# Tuning a minibinder against a restriction-modification subunit domain

The target is a type I restriction-modification system subunit M N-terminal domain-containing protein from Pseudomonadota, possibly a single domain of it.

Target sequence: MAIKKNELYSSLWASCDELRGGMDASQYKDYVLTLLFVKYVSDKAKGNPYAMIEVPQGASFDDMVALKGEKNIGEAINLTISALAEANDLKGIIDIADFNDEDKLGKGKEMIDRLTKLIGIFEGLDLS

Starting minibinder, 85 residues: MSKKKKKYLKKLLFIAEFKELMLELKEFLEDALEEFLDDSDDDDDDDDDDDDEEEYEELFELLDYFFDFFDALDYKVVTKIEKEQ

Two binder helices lie across a mostly helical site. The target offers nonpolar surfaces around Tyr9, Leu12 and Trp13 and around Leu33, Leu36, Phe37 and Tyr40, while its loops contribute Met52, Ile53, Asp89 and Ile93.

All structures and binding outcomes here are computed predictions, not measurements. Each candidate is made from and compared with the baseline, the best design so far.

## L13V and F69Y

Q: Binder Leu13 touches target Met52, and binder Phe69 sits against target Leu33, Phe37, Ile93 and Ile94. What do L13V and F69Y do to affinity?

A: They lower predicted affinity, so the baseline stays. Val13 still reaches Met52, but Tyr69 loses Phe37. A hydroxyl may suit this greasy patch poorly, though neither change is tested alone.

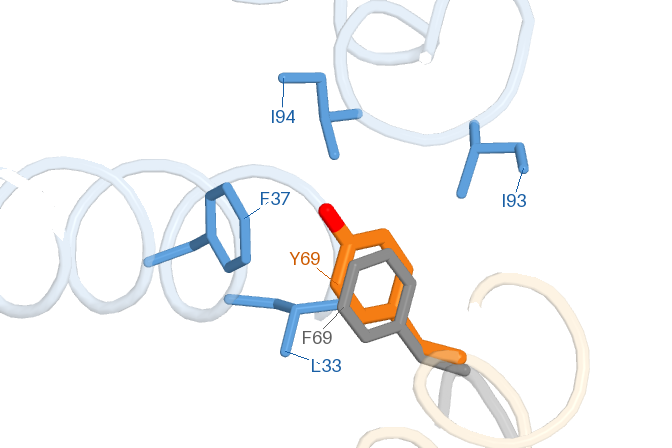
F69Y beside target Leu33, Phe37, Ile93 and Ile94, with the old side chain gray, the new one orange and target residues blue. Only one of the repeated predictions is pictured each time, with dashes for its possible hydrogen bonds; the text follows the consensus of the predictions, so the two can differ.

## F28L and F69L

Q: Binder Phe28, on the first helix, covers target Lys5, Asn6 and Tyr9, while Phe69, on the second, meets the patch around target Phe37. What consequence do F28L and F69L have for binding?

A: Predicted binding becomes much weaker, and both are dropped. The binder can no longer be placed reliably. Leucine is also hydrophobic, so ring size or shape may matter at one or both positions.

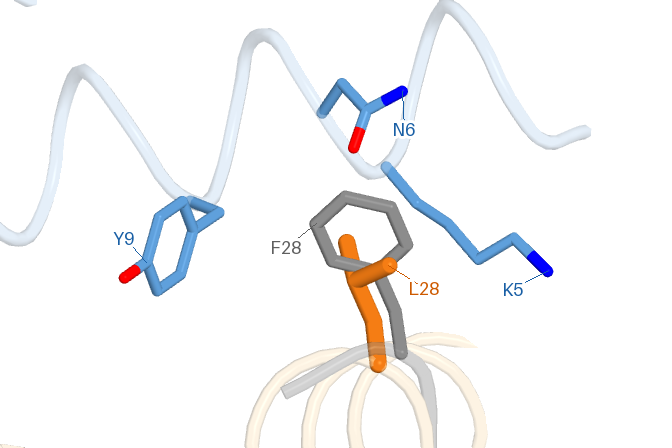
F28L with target Lys5, Asn6 and Tyr9.

## K11R and F18H

Q: Binder Lys11 lies along target Ile53 and Asn88, and binder Phe18 nestles against target Leu36, Phe37 and Tyr40. Do K11R and F18H reduce binding?

A: Yes, sharply in the prediction, and neither is kept. No dependable bound arrangement emerges. Arginine preserves the charge, so polar histidine in a nonpolar patch is the likelier, though unproven, cause.

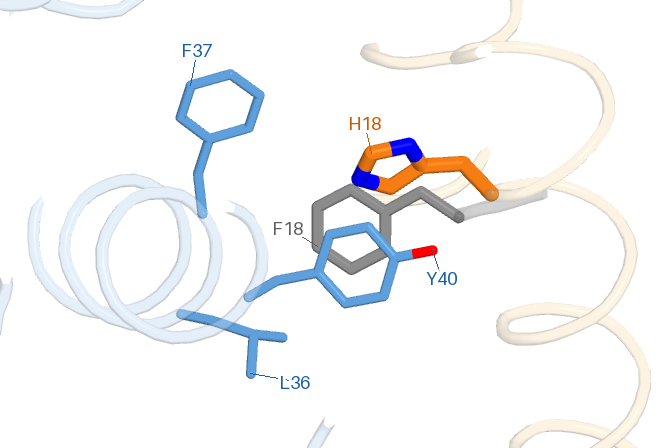
F18H with target Leu36, Phe37 and Tyr40.

## L29Y

Q: Leu29, on the binder's first helix, leans on target Tyr9. Would L29Y hurt how the binder sticks?

A: Yes, it is predicted to hurt, so leucine stays. Tyr29 also touches Tyr9, leaving the loss unexplained by contacts. The larger, more polar side chain may fit less comfortably.

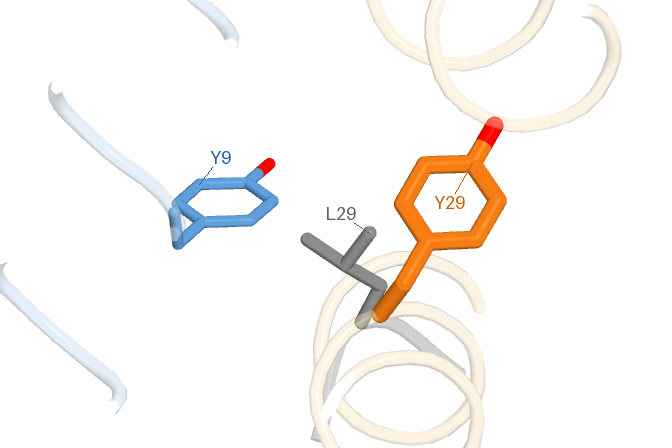
L29Y with target Tyr9.

## L25M and L59F

Q: Binder Leu25 contacts target Leu8 and Tyr9, and binder Leu59 contacts target Tyr9, Leu12 and Trp13. What do L25M and L59F do to affinity?

A: Nothing meaningful; predicted affinity holds and the baseline stands. Met25 adds target Lys5 and Leu12, and Phe59 keeps leucine's partners, while binder Glu55 loses its hydrogen bond to Trp13. The region seems to accept these side chains without rewarding them.

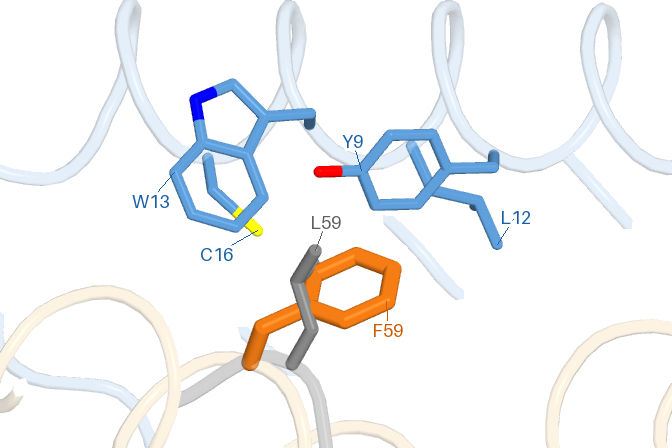
L59F with target Tyr9, Leu12, Trp13 and Cys16.

## K76H

Q: Lys76, late in the binder's second helix, hydrogen-bonds to the backbone of target Lys91 and rests on target Ile93. What consequence does K76H have for binding?

A: Modelled binding becomes stronger, making this the new baseline. His76 keeps Ile93 and bonds to the backbone of target Asp89 instead. A compact ring may hold this loop more neatly than flexible lysine does.

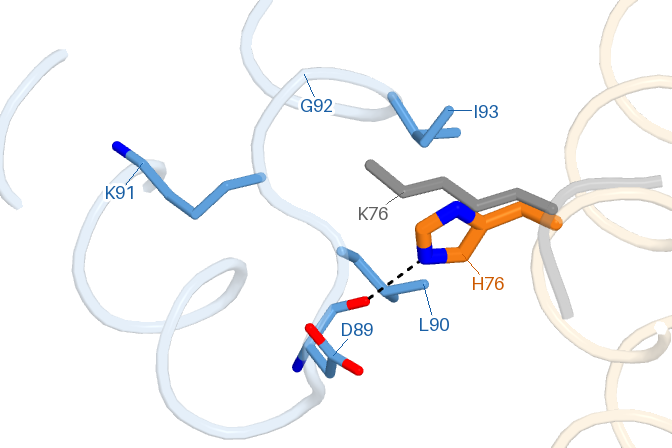
K76H with the target loop from Asp89 to Ile93.

## E20S and E58T

Q: Binder Glu20 has no lasting target contact, while binder Glu58 forms a salt bridge with target Arg20 and a hydrogen bond with target Tyr28. Do E20S and E58T reduce binding?

A: No, they increase predicted binding, and both carry forward. Thr58 settles against target Trp13 and Cys16, binder Glu54 takes over the Arg20 bridge, and binder Glu55 hydrogen-bonds to target Tyr9. Gaining packing while retaining a charge pair plausibly helps, but E20S may contribute too.

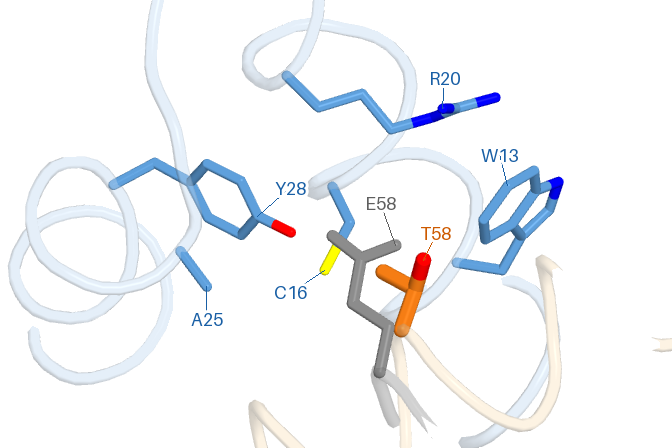
E58T with target Trp13, Cys16, Arg20, Ala25 and Tyr28.

## D51H, L59V and L73I

Q: On the binder's second helix, Asp51 has no regular partner, Leu59 meets target Tyr9, Leu12 and Trp13, and Leu73 meets target Ile93. Would D51H, L59V and L73I hurt binding?

A: No, they are expected to help, and all join the baseline. His51 stays free, and Val59 and Ile73 keep the old partners. Binder Tyr56 now touches target Tyr9, although a few other contacts lapse. Subtle repacking is possible, but the contacts single out no cause.

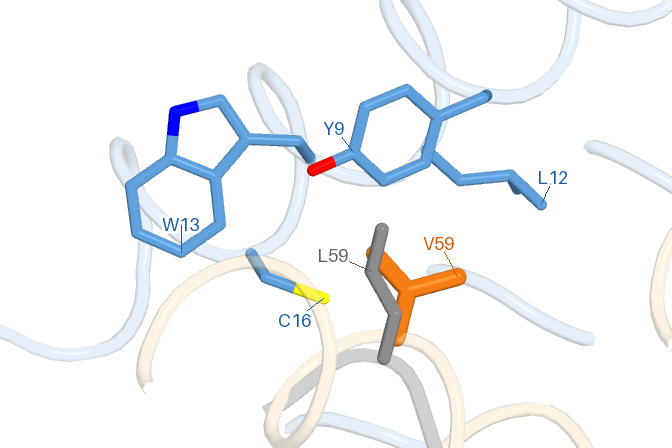
L59V with target Tyr9, Leu12, Trp13 and Cys16.

## L25I

Q: Binder Leu25 now rests against target Lys5 and Leu8. What does L25I do to affinity?

A: It greatly lowers computed affinity and is discarded. Ile25 keeps those neighbours, but binder Phe18, Leu21 and Met22 lose target Phe37, Tyr40 and Leu36, respectively. Isoleucine branches next to the backbone, unlike leucine or the methionine tolerated earlier, and may nudge the first helix out of position.

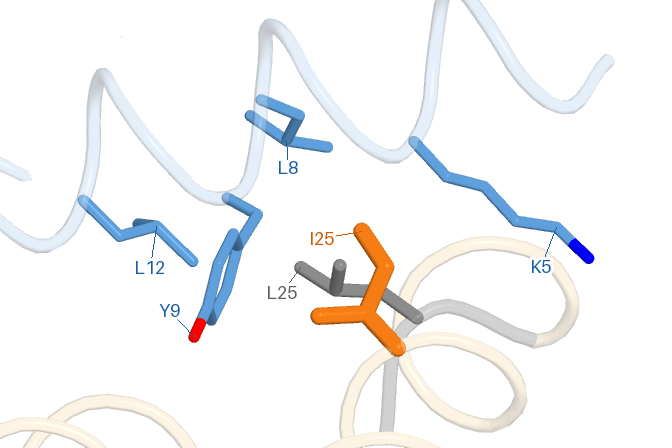
L25I with target Lys5, Leu8, Tyr9 and Leu12.

## F28S and F36A

Q: Binder Phe28 lies over target Lys5 and Asn6, while binder Phe36 makes no consistent target contact. What consequence do F28S and F36A have for binding?

A: Predicted binding becomes weaker, so the baseline stays. Ser28 only grazes Lys5, and binder Leu21 and Met22 lose target Tyr40 and Leu36. Serine is probably too small to replace the ring, though F36A could also affect the binder's fold.

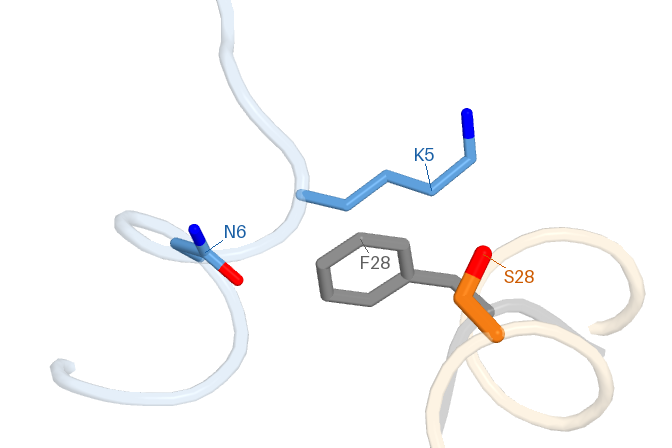
F28S with target Lys5 and Asn6.

## K6I, L25I and E55M

Q: In the binder, Lys6 has no stable target partner, Leu25 meets target Lys5 and Leu8, and Glu55 meets target Trp13. Do K6I, L25I and E55M reduce binding?

A: Yes, modelled binding falls, and none is kept. Ile6 stays free, Ile25 trades Lys5 for target Tyr9, and Met55 spreads across target Trp13, Cys16, Asp17 and Arg20. The loss is milder than with L25I alone, so the other changes may partly compensate.

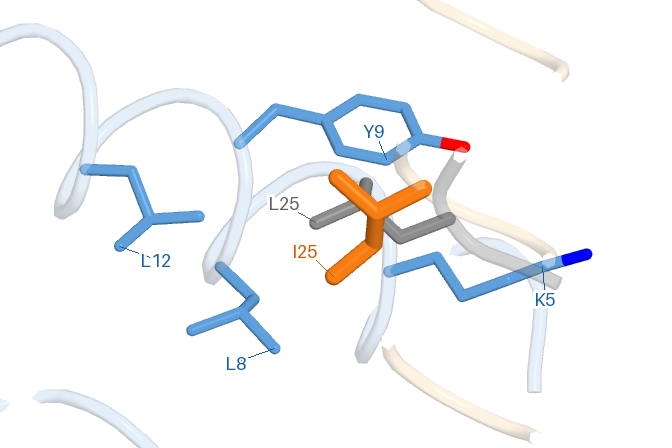
L25I with target Lys5, Leu8, Tyr9 and Leu12.

## F18W and F28Y

Q: Binder Phe18 adjoins target Leu36, Phe37 and Tyr40, and binder Phe28 adjoins target Lys5 and Asn6. Would F18W and F28Y hurt how the binder sticks?

A: Yes, they are predicted to hurt, and both are dropped. The new rings keep their partners, but binder Leu21, Met22 and Phe69 lose target Tyr40, Leu36 and Phe37, respectively. Extra bulk may hold those side chains away from the surface.

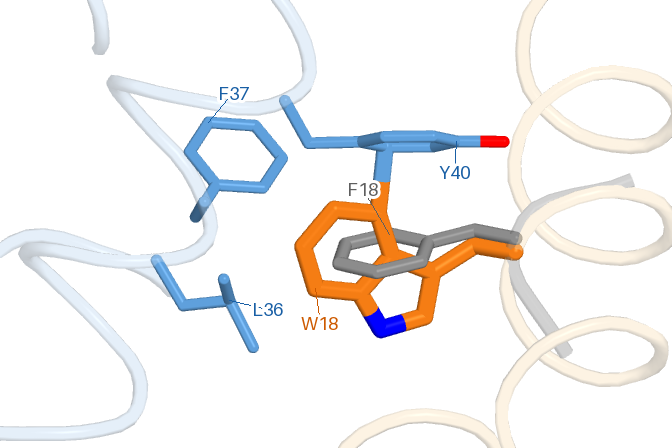
F18W with target Leu36, Phe37 and Tyr40.

## E61D and Y65S

Q: On the binder's second helix, Glu61 touches target Ala25, and Tyr65 spans target Ala25, Ser26 and Lys29. What do E61D and Y65S do to affinity?

A: Predicted affinity holds steady, and the baseline is retained. Ser65 reaches only Lys29, which Asp61 just brushes. The contacts with Ala25 and Ser26 apparently contribute little.

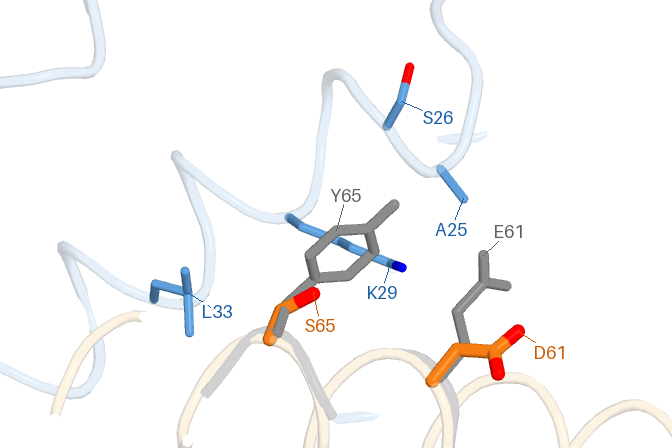
Y65S and E61D with target Ala25, Ser26, Lys29 and Leu33.

## E55K and K80L

Q: Binder Glu55 lies against target Trp13, and binder Lys80 forms a salt bridge with target Asp89. What consequence do E55K and K80L have for binding?

A: Essentially none in the prediction, and neither is adopted. Lys55 still meets Trp13, while Leu80 scarcely reaches Asp89. The tryptophan seems to accept a carbon chain ending in either charge, and the bridge looks dispensable, unless opposing effects cancel.

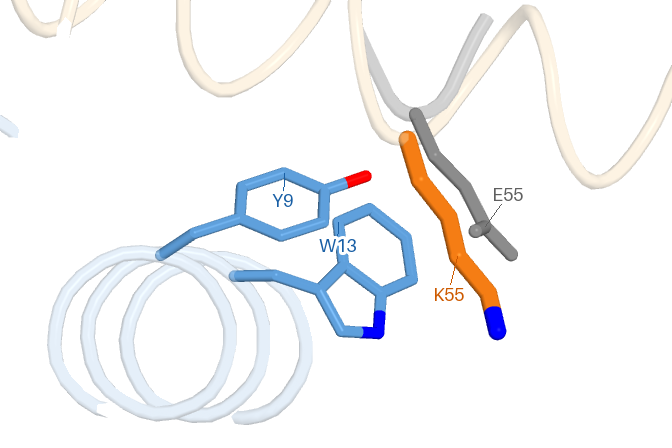
E55K with target Tyr9 and Trp13.

## F14Y and L62V

Q: Binder Phe14 tucks among target Tyr40, Val41, Lys44, Met52 and Ile53. Binder Leu62 contacts target Leu12, Cys16, Lys29 and Val32. Do F14Y and L62V reduce binding?

A: Yes, predicted binding drops steeply, so the baseline stays. Tyr14 only skims Met52 and Ile53, and Val62 now meets target Cys16, Tyr28 and Leu33. The pocket may lack room for a hydroxyl, and valine may lack leucine's reach; their effects cannot be separated.

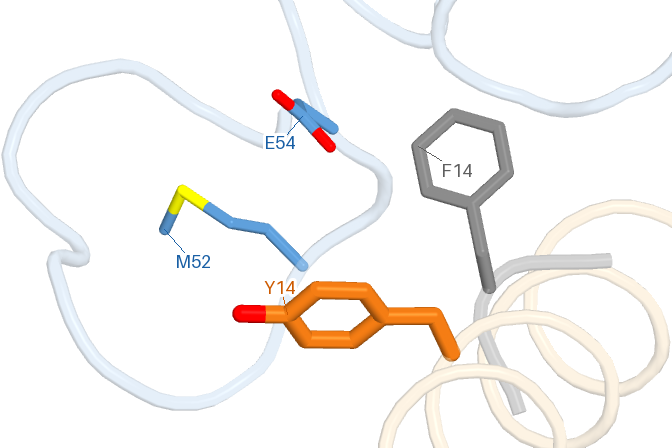
F14Y with target Met52 and Glu54, showing the old binder laid onto the new pose.

## F28D and F69I

Q: Binder Phe28 covers target Lys5 and Asn6, and binder Phe69 contacts target Leu33, Phe37 and Ile94. Would F28D and F69I hurt binding?

A: Yes, they are expected to hurt badly, and neither is kept. Asp28 forms a salt bridge with Lys5 but loses Asn6, and Ile69 retains only Leu33. A new charge pair apparently cannot make up for the lost aromatic packing.

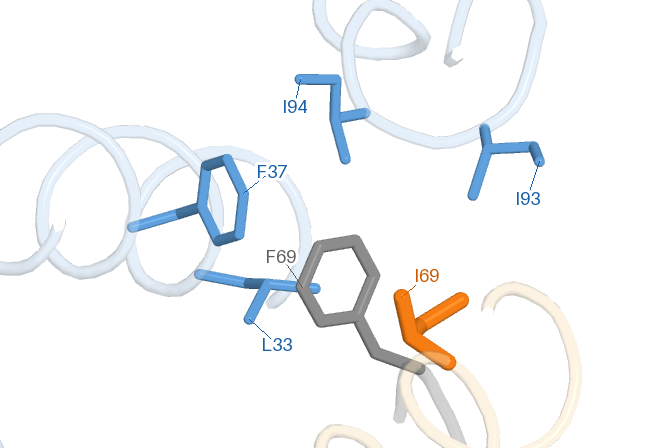
F69I with target Leu33, Phe37, Ile93 and Ile94.

## F18M and F28K

Q: Binder Phe18 faces target Leu36, Phe37 and Tyr40, and binder Phe28 faces target Lys5 and Asn6. What do F18M and F28K do to affinity?

A: They lower predicted affinity severely, and the baseline stands. The placement is too uncertain to read contacts from. Methionine lacks a flat face for the target's rings, and lysine may be repelled by Lys5.

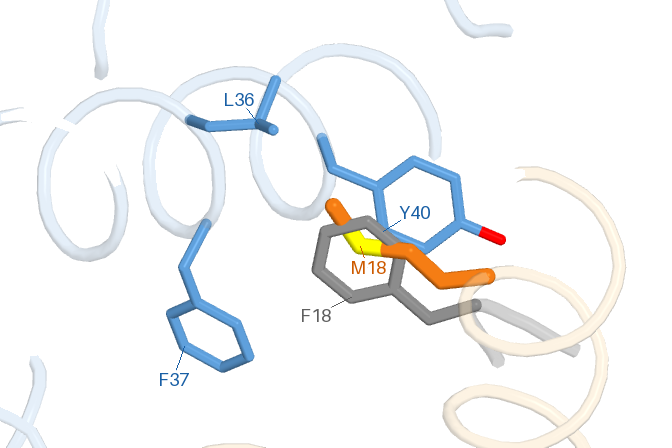
F18M with target Leu36, Phe37 and Tyr40.

## The resulting design

The best design carries E20S, D51H, E58T, L59V, L73I and K76H, and is predicted to bind far better than the start.

Final sequence: MSKKKKKYLKKLLFIAEFKSLMLELKEFLEDALEEFLDDSDDDDDDDDDDHDEEEYETVFELLDYFFDFFDAIDYHVVTKIEKEQ

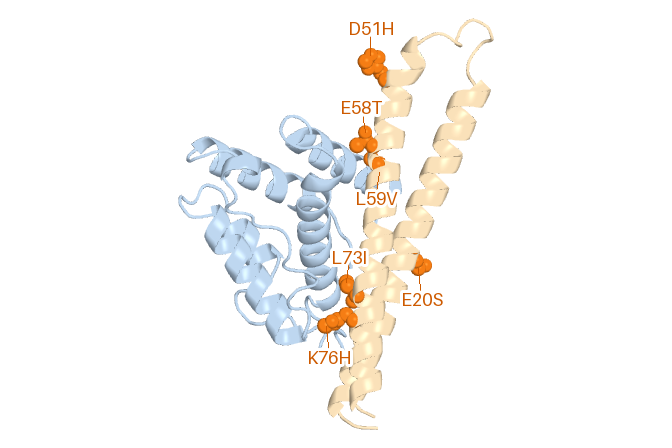
The final complex, with the target pale blue, the binder pale orange and side chains that differ from the start as orange spheres.

## What this target wants from a binder

The predictions favor phenylalanine at binder positions 14, 18 and 69, against the target's hydrophobic surface, and at 28, over target Lys5 and Asn6. Every candidate replacing one fares worse, even with another aromatic, although each also carries a second change. Leucine is favored at binder positions 25 and 29 and, less certainly, 62.

The predicted gains lie mainly along the second helix. His76 against the target's Asp89 loop helps on its own, while Thr58 and Val59 near target Trp13, and Ile73 beside target Ile93, belong to favorable combinations. Binder positions 55, 61, 65 and 80 appear tolerant.

The predictions argue against isoleucine at 25, tyrosine at 29, and shrinking, enlarging or adding polarity to the interface phenylalanines, even in exchange for a salt bridge.